Q: The target is phosphoribosyl-ATP pyrophosphatase from Pseudomonadota, and the binder is an antibody Fv, numbered sequentially along each chain.

Target: MSNIDPRGEAVLARIADTLETRRPDRGGDPASSYAARLLAKAPDAFLKKIGEEATELVMAAKDGLPERIVSETADLWFHCLVALTHYNLRPEDVLAELARREGLSGLAEKAARPAD

Starting design: VH: QVQLQQSGAELMKPGASVKISCKSTGYTSKMYAIEWIKQRPGHGLEWIGEIDPDLDYINYNEKFKGKATFTADTSSNTAYMQLSSLTFEDSAVYYCARSILDGLNYIIAYWGQGTSVTVSS VL: DIVMTQSPSSLSASLGGRVTITCKASQDINKYLGWYQHRPGKGPRLLIHYSSTLEPGIPSRFSGGGSGRDYSFNISNLEPEDIATYYCLQYNSGRTFGGGTKLEIK

The predicted pose of the binder on its target:
């Protein structure tokens, strides 16, 4: 079953596909779509939200509230996906970079860098 | 729990203005735009419009432009709707509500209890 | 503007029975349709979003479905607490409520 698509990857790609339709030049409607509102006021609108959601995640983590940690992480990821869309990037680009890093050992990577 | 509490009932004269408040308590970061909805006696629900203070968007149903004005005080988590130049047709129950996201679209999720406005001479 | 046509406008059913309410959109709304319950003296309550997804805490005897322009909402095993007016809402482009369906128990 090598063709089983990971649920998380499929979700991110589907969200990104939909975000493309919310761009101003693709007819995104700020009256009905939050994402369209963010993209219409790019880049400051989604940049502000990224900072706010990151702060909410930090607070949820310090409070030790599992459901809140998951929801705040999802909010942060969503706004990051909006940013990627604005800059003509895809979640697949981020996953490819993470996969590249996964192939490097922490010790090998550390040894290749100057001392801290 | 998320709760929206609206100001109390109003008895008004034709030509006056009224301001309805809507305070959110138990708020989470998942609550977005504030929506306003009208229901006349014996009628269905009618969307008046919305305000999203974080994104500096206000959108009025065309039928209510010039009738309704939205404001918000984010420091108190309170939204306001002012109805101007009241007529008998403005007699209704007015609801505030908060949107959440369903994917990329707002859906109206949390509703206030309603504010009755009665316009009579 | 998207027009929502909700049918029937009123409906009478027996306890334990089943009812079906429909909404038809004037154009494709891509499953962006919610269902609301409105009991007298209370604010409306969201039951279903995205045509068929039940909100947390809503009993499974409520269900919805449909796509494109044609949507349905069902209540099975009717209980006295289900006496209410039910509304659909399209949220694909702007927001438009259906005309409502008043449910009575006979």
């Amino acid at each position: 079953m090598s063709n089983i698509d990971p649920r998380g990857e499929a979700v991110l790609a589907r969200i990104a596909d939909t975000l493309e339709t919310r761009r101003p030049d693709r007819g995104g409607d700020p009256a009905s779509s939050y994402a369209a509102r963010l993209l219409a006021k790019a880049p400051d609108a989604f940049l502000k939200k990224i900072g706010e959601e990151a702060t909410e995640l930090v607070m949820a983590a310090k409070d030790g509230l599992p459901e809140r940690i998951v929801s705040e992480t999802a909010d942060l990821w969503f706004h990051c996906l909006v940013a990627l869309t604005h800059y003509n990037l895809r979640p697949e680009d981020v996953l490819a970079e993470l996969a590249r890093r996964e192939g490097l050992s922490g010790l090998a990577e550390k040894a290749a860098r100057p001392a801290d | 729990q998320v709760q929206l509490q609206q100001s109390g009932a109003e008895l008004m004269k034709p030509g006056a203005s009224v301001k309805i408040s809507c305070k959110s308590t138990g708020y989470t970061s998942k609550m977005y735009a504030i929506e306003w909805i009208k229901q006349r006696p014996g009628h269905g629900l009618e969307w008046i419009g919305e305000i999203d203070p974080d994104l500096d968007y206000i959108n009025y149903n065309e039928k209510f432009k010039g009738k309704a004005t939205f404001t918000a005080d984010t420091s108190s988590n309170t939204a306001y709707m002012q109805l101007s130049s009241l007529t008998f047709e403005d007699s209704a129950v007015y609801y505030c509500a908060r949107s959440i996201l369903d994917g990329l679209n707002y859906i109206i999720a949390y509703w206030g209890q309603g504010t009755s406005v009665t316009v009579s001479s | 503007d998207i027009v929502m046509t909700q049918s029937p406008s009123s409906l009478s059913a027996s306890l334990g029975g089943r009812v079906t309410i429909t909404c038809k959109a004037s154009q494709d709304i891509n499953k962006y349709l919610g269902w609301y319950q409105h009991r007298p003296g209370k604010g409306p309550r969201l039951l279903i979003h995205y045509s068929s997804t039940l909100e947390p805490g809503i009993p499974s005897r409520f269900s919805g479905g449909g796509s494109g322009r044609d949507y349905s909402f069902n209540i099975s095993n009717l209980e006295p607490e289900d006496i209410a007016t039910y509304y659909c809402l399209q949220y694909n482009s702007g927001r438009t409520f259906g005309g409502g369906t008043k449910l009575e128990i006979k």

How does it sit?

A: All structures and outcomes here are computed predictions, with nothing measured. Heavy-chain Y32, L55, L101 and Y106 surround target Y34, while heavy-chain E50 and D52 form salt bridges with target R37. Light-chain CDR-L3 meets the target loop at A31 and S32.

Q: In CDR-H3, heavy-chain L104 contacts target T18, L19, R22, A35 and F78, and heavy-chain Y106 contacts S32, S33, Y34 and R37. Would the swaps L104I and Y106V likely compromise the hold?

A: Unlikely; the predicted hold stays about the same, so the start remains the running best. Isoleucine keeps T18, R22 and F78, and valine only Y34, suggesting the lost contacts are dispensable.

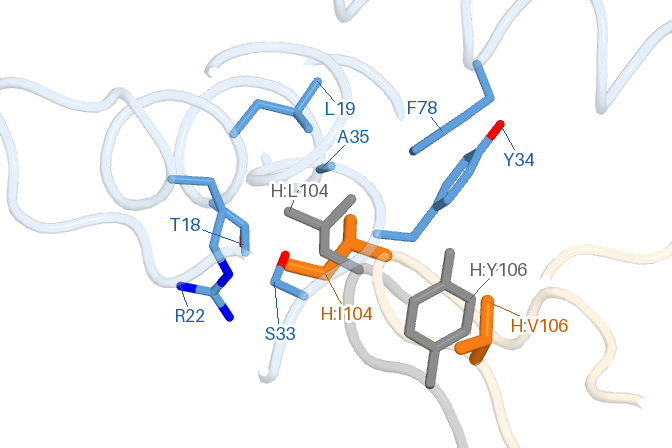
Heavy-chain L104I and Y106V, old side chains gray and new orange, with target residues including T18, Y34 and F78 in blue. Throughout, dashed lines are the polar contacts of just the one model drawn; the description keeps to bonds found in a majority of the models.

Q: Heavy-chain K30 in CDR-H1 pairs with target D75, and heavy-chain L101 touches target Y34. Does K30R with L101V strengthen binding?

A: No, predicted binding is similar, and neither is kept. Valine still reaches Y34, while arginine finds no steady partner, so that salt bridge may matter little.

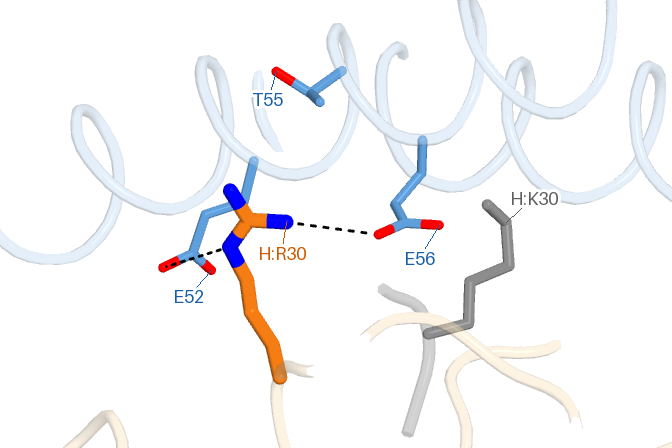
Heavy-chain K30R near target E52 and E56, with the old binder laid onto the new pose.

Q: Heavy-chain Y57 in CDR-H2 rests on target P30 and R37, and heavy-chain Y106 spans S32 to Y34 and R37. Claim: Y57F with Y106Q binds about as well as the running best. True or false?

A: False; it is predicted to bind better, and both carry forward. Phenylalanine adds target A31, while glutamine keeps Y34 and a hydrogen bond to R37. Neither tyrosine seems necessary, though the credit cannot be divided.

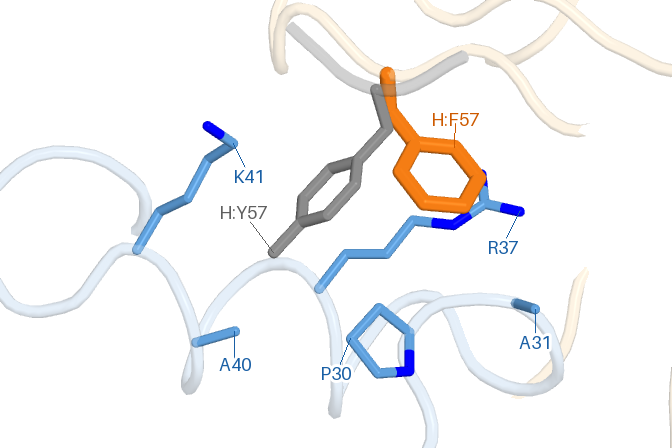
Heavy-chain Y57F beside target P30, A31 and R37.

Q: Heavy-chain A33 and D52 graze target R37, with D52 also near Y34, and heavy-chain D56 brushes target K41. Would A33Q, D52Q and D56W likely compromise the hold?

A: Yes, the predicted hold weakens, and all are dropped. No reliable pose emerges, so crowding by the larger side chains is only a guess.

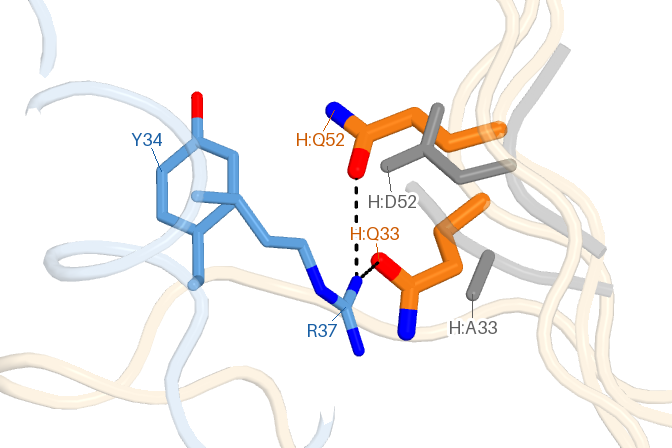
Heavy-chain D52Q and A33Q near target Y34 and R37.

Q: Heavy-chain L55 lies against target Y34, R37 and L38, its backbone bonding to K41. Does L55D strengthen binding?

A: No, computed binding gets weaker, so leucine stays. The pose is uncertain, but burying a charge against this largely nonpolar patch is plausibly costly.

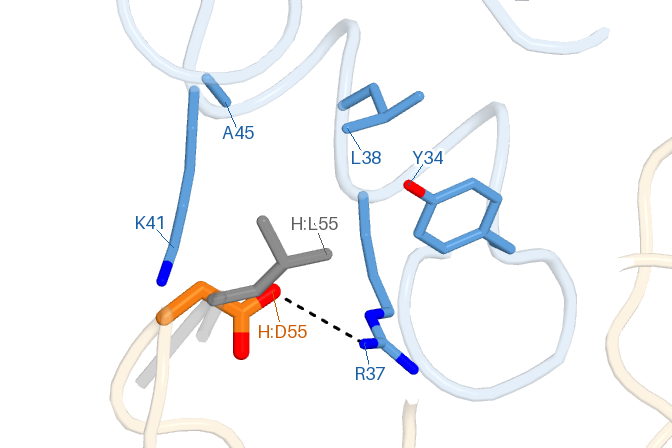
Heavy-chain L55D among target Y34, R37, L38 and K41.

Q: That leucine still covers the patch, and heavy-chain E50 pairs with target R37. Claim: heavy-chain E50F with L55A binds about as well as the running best. True or false?

A: False; predicted binding is worse, and both are discarded. There is no dependable pose, but losing either the charge pairing or the nonpolar bulk could be responsible.

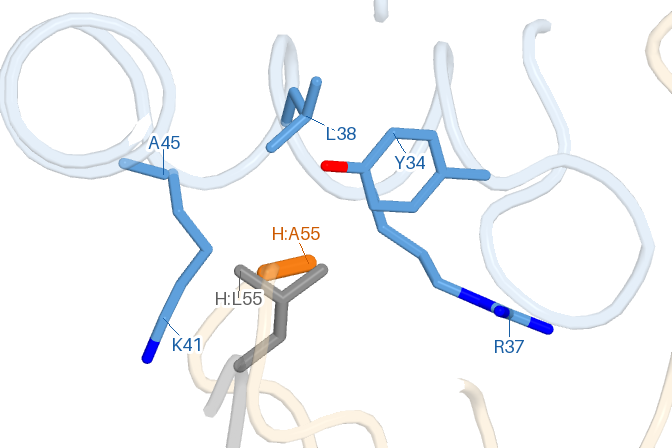
Heavy-chain L55A near target Y34, R37 and L38.

Q: Heavy-chain Y32 leans on target Y34, and heavy-chain D54 skims target K48. Would Y32D with D54N likely compromise the hold?

A: Unlikely; the modelled hold is about the same, and the running best stands. Aspartate makes no steady contact, while the asparagine backbone hydrogen-bonds to K48. Loss and gain may cancel.

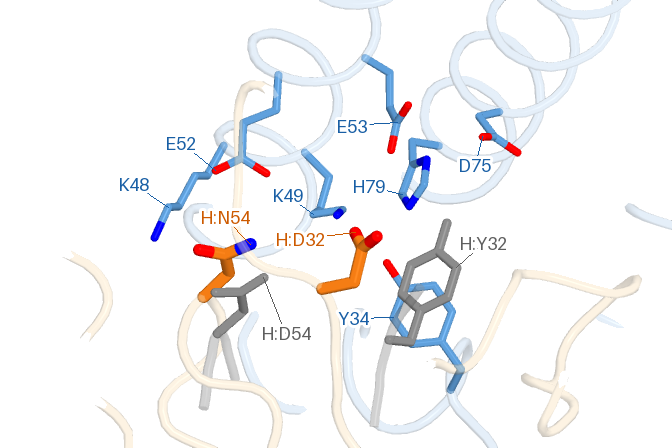
Heavy-chain D54N and Y32D with target Y34, K48 and K49.

Q: Heavy-chain N105 brushes target S32 and S33, while heavy-chain Q106 touches Y34 and bonds to R37. Does N105Q with Q106L strengthen binding?

A: Yes, predicted binding strengthens, making this the running best. The longer Q105 hydrogen-bonds to the S32 backbone, and leucine keeps Y34 without the R37 bond. Extra reach and a nonpolar neighbour for the ring may both help, as may new hydrogen bonds elsewhere to target E53 and A31.

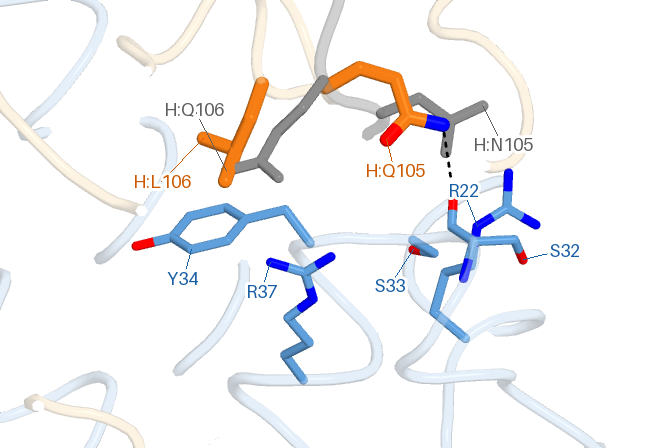
Heavy-chain N105Q and Q106L beside target S32, Y34 and R37.

Q: Heavy-chain L106 touches target Y34, and light-chain S93 grazes target S32. Claim: L106Y with S93R binds about as well as the running best. True or false?

A: False; it is computed to bind worse and is set aside. Tyrosine recovers its original contacts and arginine reaches target G27 and D29, but the pose shifts, losing contacts with target A45, E53 and E56. The added bulk may unseat the binder elsewhere.

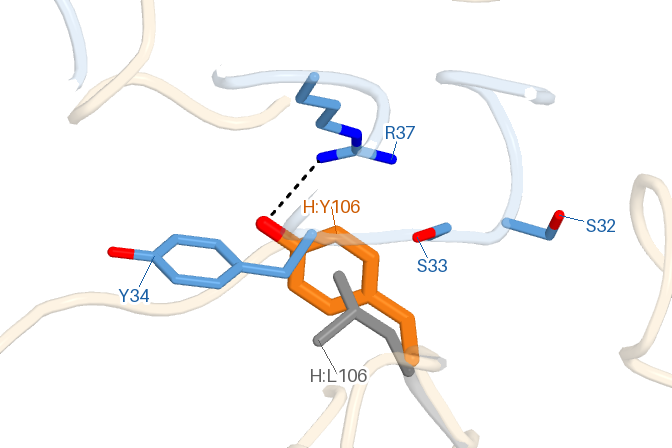
Heavy-chain L106Y near target S32, Y34 and R37, with the old binder laid onto the new pose.

Q: Light-chain G94 hardly reaches target A31 and S32. Would G94I likely compromise the hold?

A: Unlikely; the hold is predicted to tighten, and the swap is kept. Isoleucine settles against A31, probably supplying nonpolar contact that glycine, lacking a side chain, cannot.

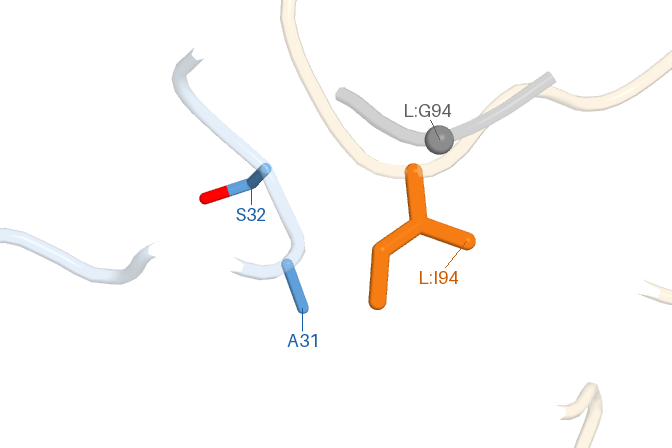
Light-chain G94I beside target A31 and S32.

Q: Heavy-chain L106 still rests on target Y34. Does L106W strengthen binding?

A: No, predicted binding gets far weaker, so leucine remains. Tryptophan touches both Y34 and R37, but CDR-H1 loses contacts with target E53 and E56. The large ring probably fits at the expense of that loop.

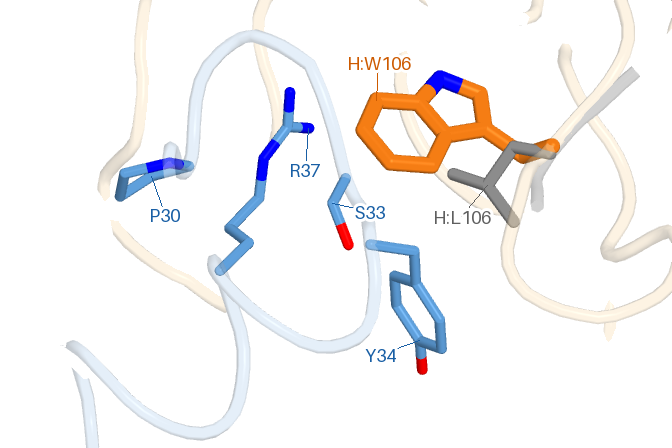
Heavy-chain L106W near target Y34 and R37.

Q: Heavy-chain K30 now forms salt bridges with target E53, E72 and D75. Heavy-chain Y32 bonds to E53 and, like heavy-chain L106, touches Y34. Claim: the K30L, Y32F and L106V variant binds about as well as the running best. True or false?

A: False; modelled binding is worse, and none is kept. Both Y34 contacts survive, but the salt bridges and hydroxyl bond vanish, leaving leucine against target E52, E53 and E56. That acidic surface may prefer polar partners, though this trial isolates no cause.

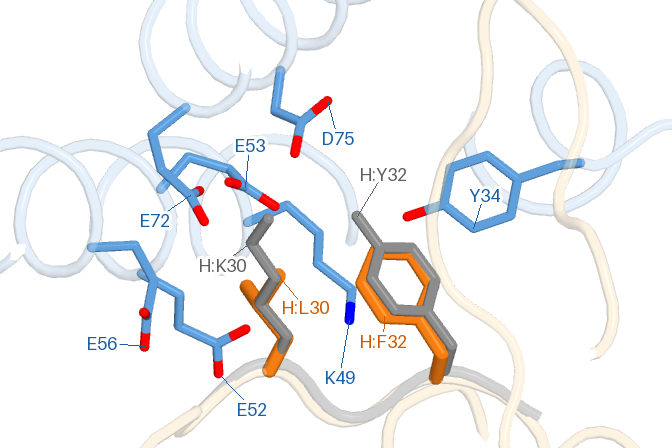
Heavy-chain K30L and Y32F with target Y34, E53, E56 and D75.

Q: Heavy-chain M31 bonds through its backbone to target K49, heavy-chain D52 grazes R37, and heavy-chain L55 contacts R37, L38, K41 and A45. Would M31H, D52Q and L55I likely compromise the hold?

A: Unlikely; the predicted hold tightens, and all carry forward. Glutamine hydrogen-bonds to R37, isoleucine keeps R37 and A45, and histidine only skims K49 and E52. Heavy-chain Y32 also gains target K49 and H79. The new bond and packing may help, and since D52Q also appears in a losing trial, its companions seem to matter.

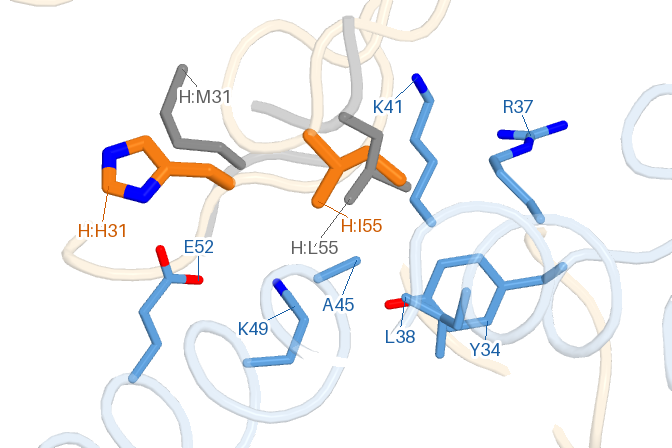
Heavy-chain L55I and M31H near target R37, A45 and K49.

Q: Heavy-chain K30 still pairs with target E53, E72 and D75, while light-chain E55 in CDR-L2 has no steady contact. Does K30N with E55Q strengthen binding?

A: Yes, computed binding strengthens, and both join the running best. Asparagine just brushes target E56, and glutamine has no lasting partner. Heavy-chain D54 and I55 gain packing against target E52 and K49, but with the salt bridges gone, the contacts do not readily explain the improvement.

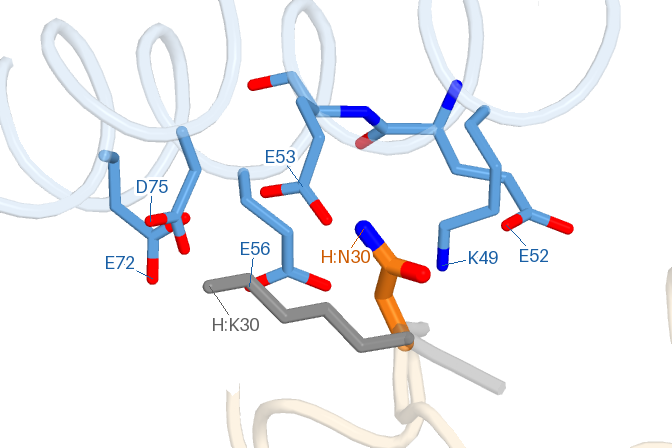
Heavy-chain K30N near target E53, E56, E72 and D75.

Q: Heavy-chain N30 grazes target E56, and heavy-chain F57 covers target P30, R37 and K41. Claim: N30A with F57L binds about as well as the running best. True or false?

A: False; predicted binding is worse, and neither stays. Alanine contacts target E52 and E56, but leucine retains only R37. Losing the ring's broad face may outweigh what alanine adds.

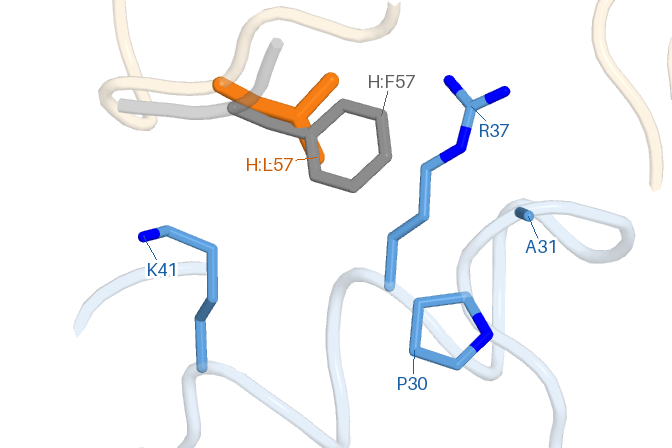
Heavy-chain F57L beside target P30, R37 and K41.

Q: Which design is best overall?

A: It carries heavy-chain K30N, M31H, D52Q, L55I, Y57F, N105Q and Y106L, with light-chain E55Q and G94I. It is predicted to bind far better than the start, with a confidently modelled interface.

Final design: VH: QVQLQQSGAELMKPGASVKISCKSTGYTSNHYAIEWIKQRPGHGLEWIGEIQPDIDFINYNEKFKGKATFTADTSSNTAYMQLSSLTFEDSAVYYCARSILDGLQLIIAYWGQGTSVTVSS VL: DIVMTQSPSSLSASLGGRVTITCKASQDINKYLGWYQHRPGKGPRLLIHYSSTLQPGIPSRFSGGGSGRDYSFNISNLEPEDIATYYCLQYNSIRTFGGGTKLEIK

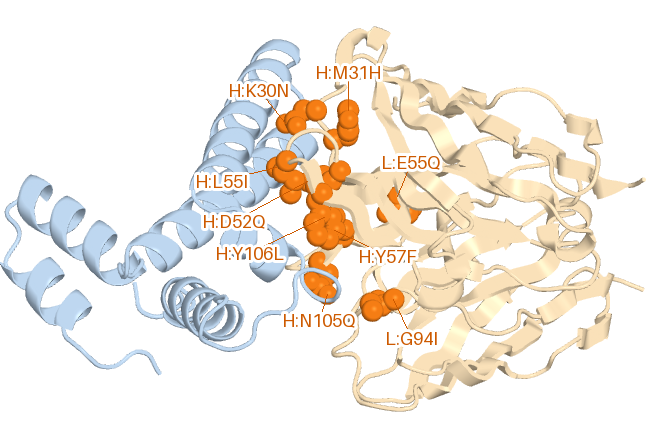
The whole final complex, target pale blue and binder pale orange, with side chains that differ from the start as orange spheres.

Q: What does this target want from a binder?

A: The predictions favor nonpolar packing edged by polar partners. Heavy-chain Y32, L101 and L106 enclose target Y34, and heavy-chain L104 covers target I15, T18 and F78. Target R37 takes an acid at heavy-chain 50, an amide at 52, a branched nonpolar side chain at 55 and an aromatic ring at 57. The target loop suits heavy-chain Q105 for backbone hydrogen bonds and light-chain I94 for packing, the only gain traced to a single swap.

They disfavor aspartate at heavy-chain 55, tryptophan at heavy-chain 106 and, less certainly, tyrosine there or leucine at heavy-chain 57. Salt bridges from heavy-chain 30 appear optional, and extra local contacts seem not to pay when they loosen the fit elsewhere.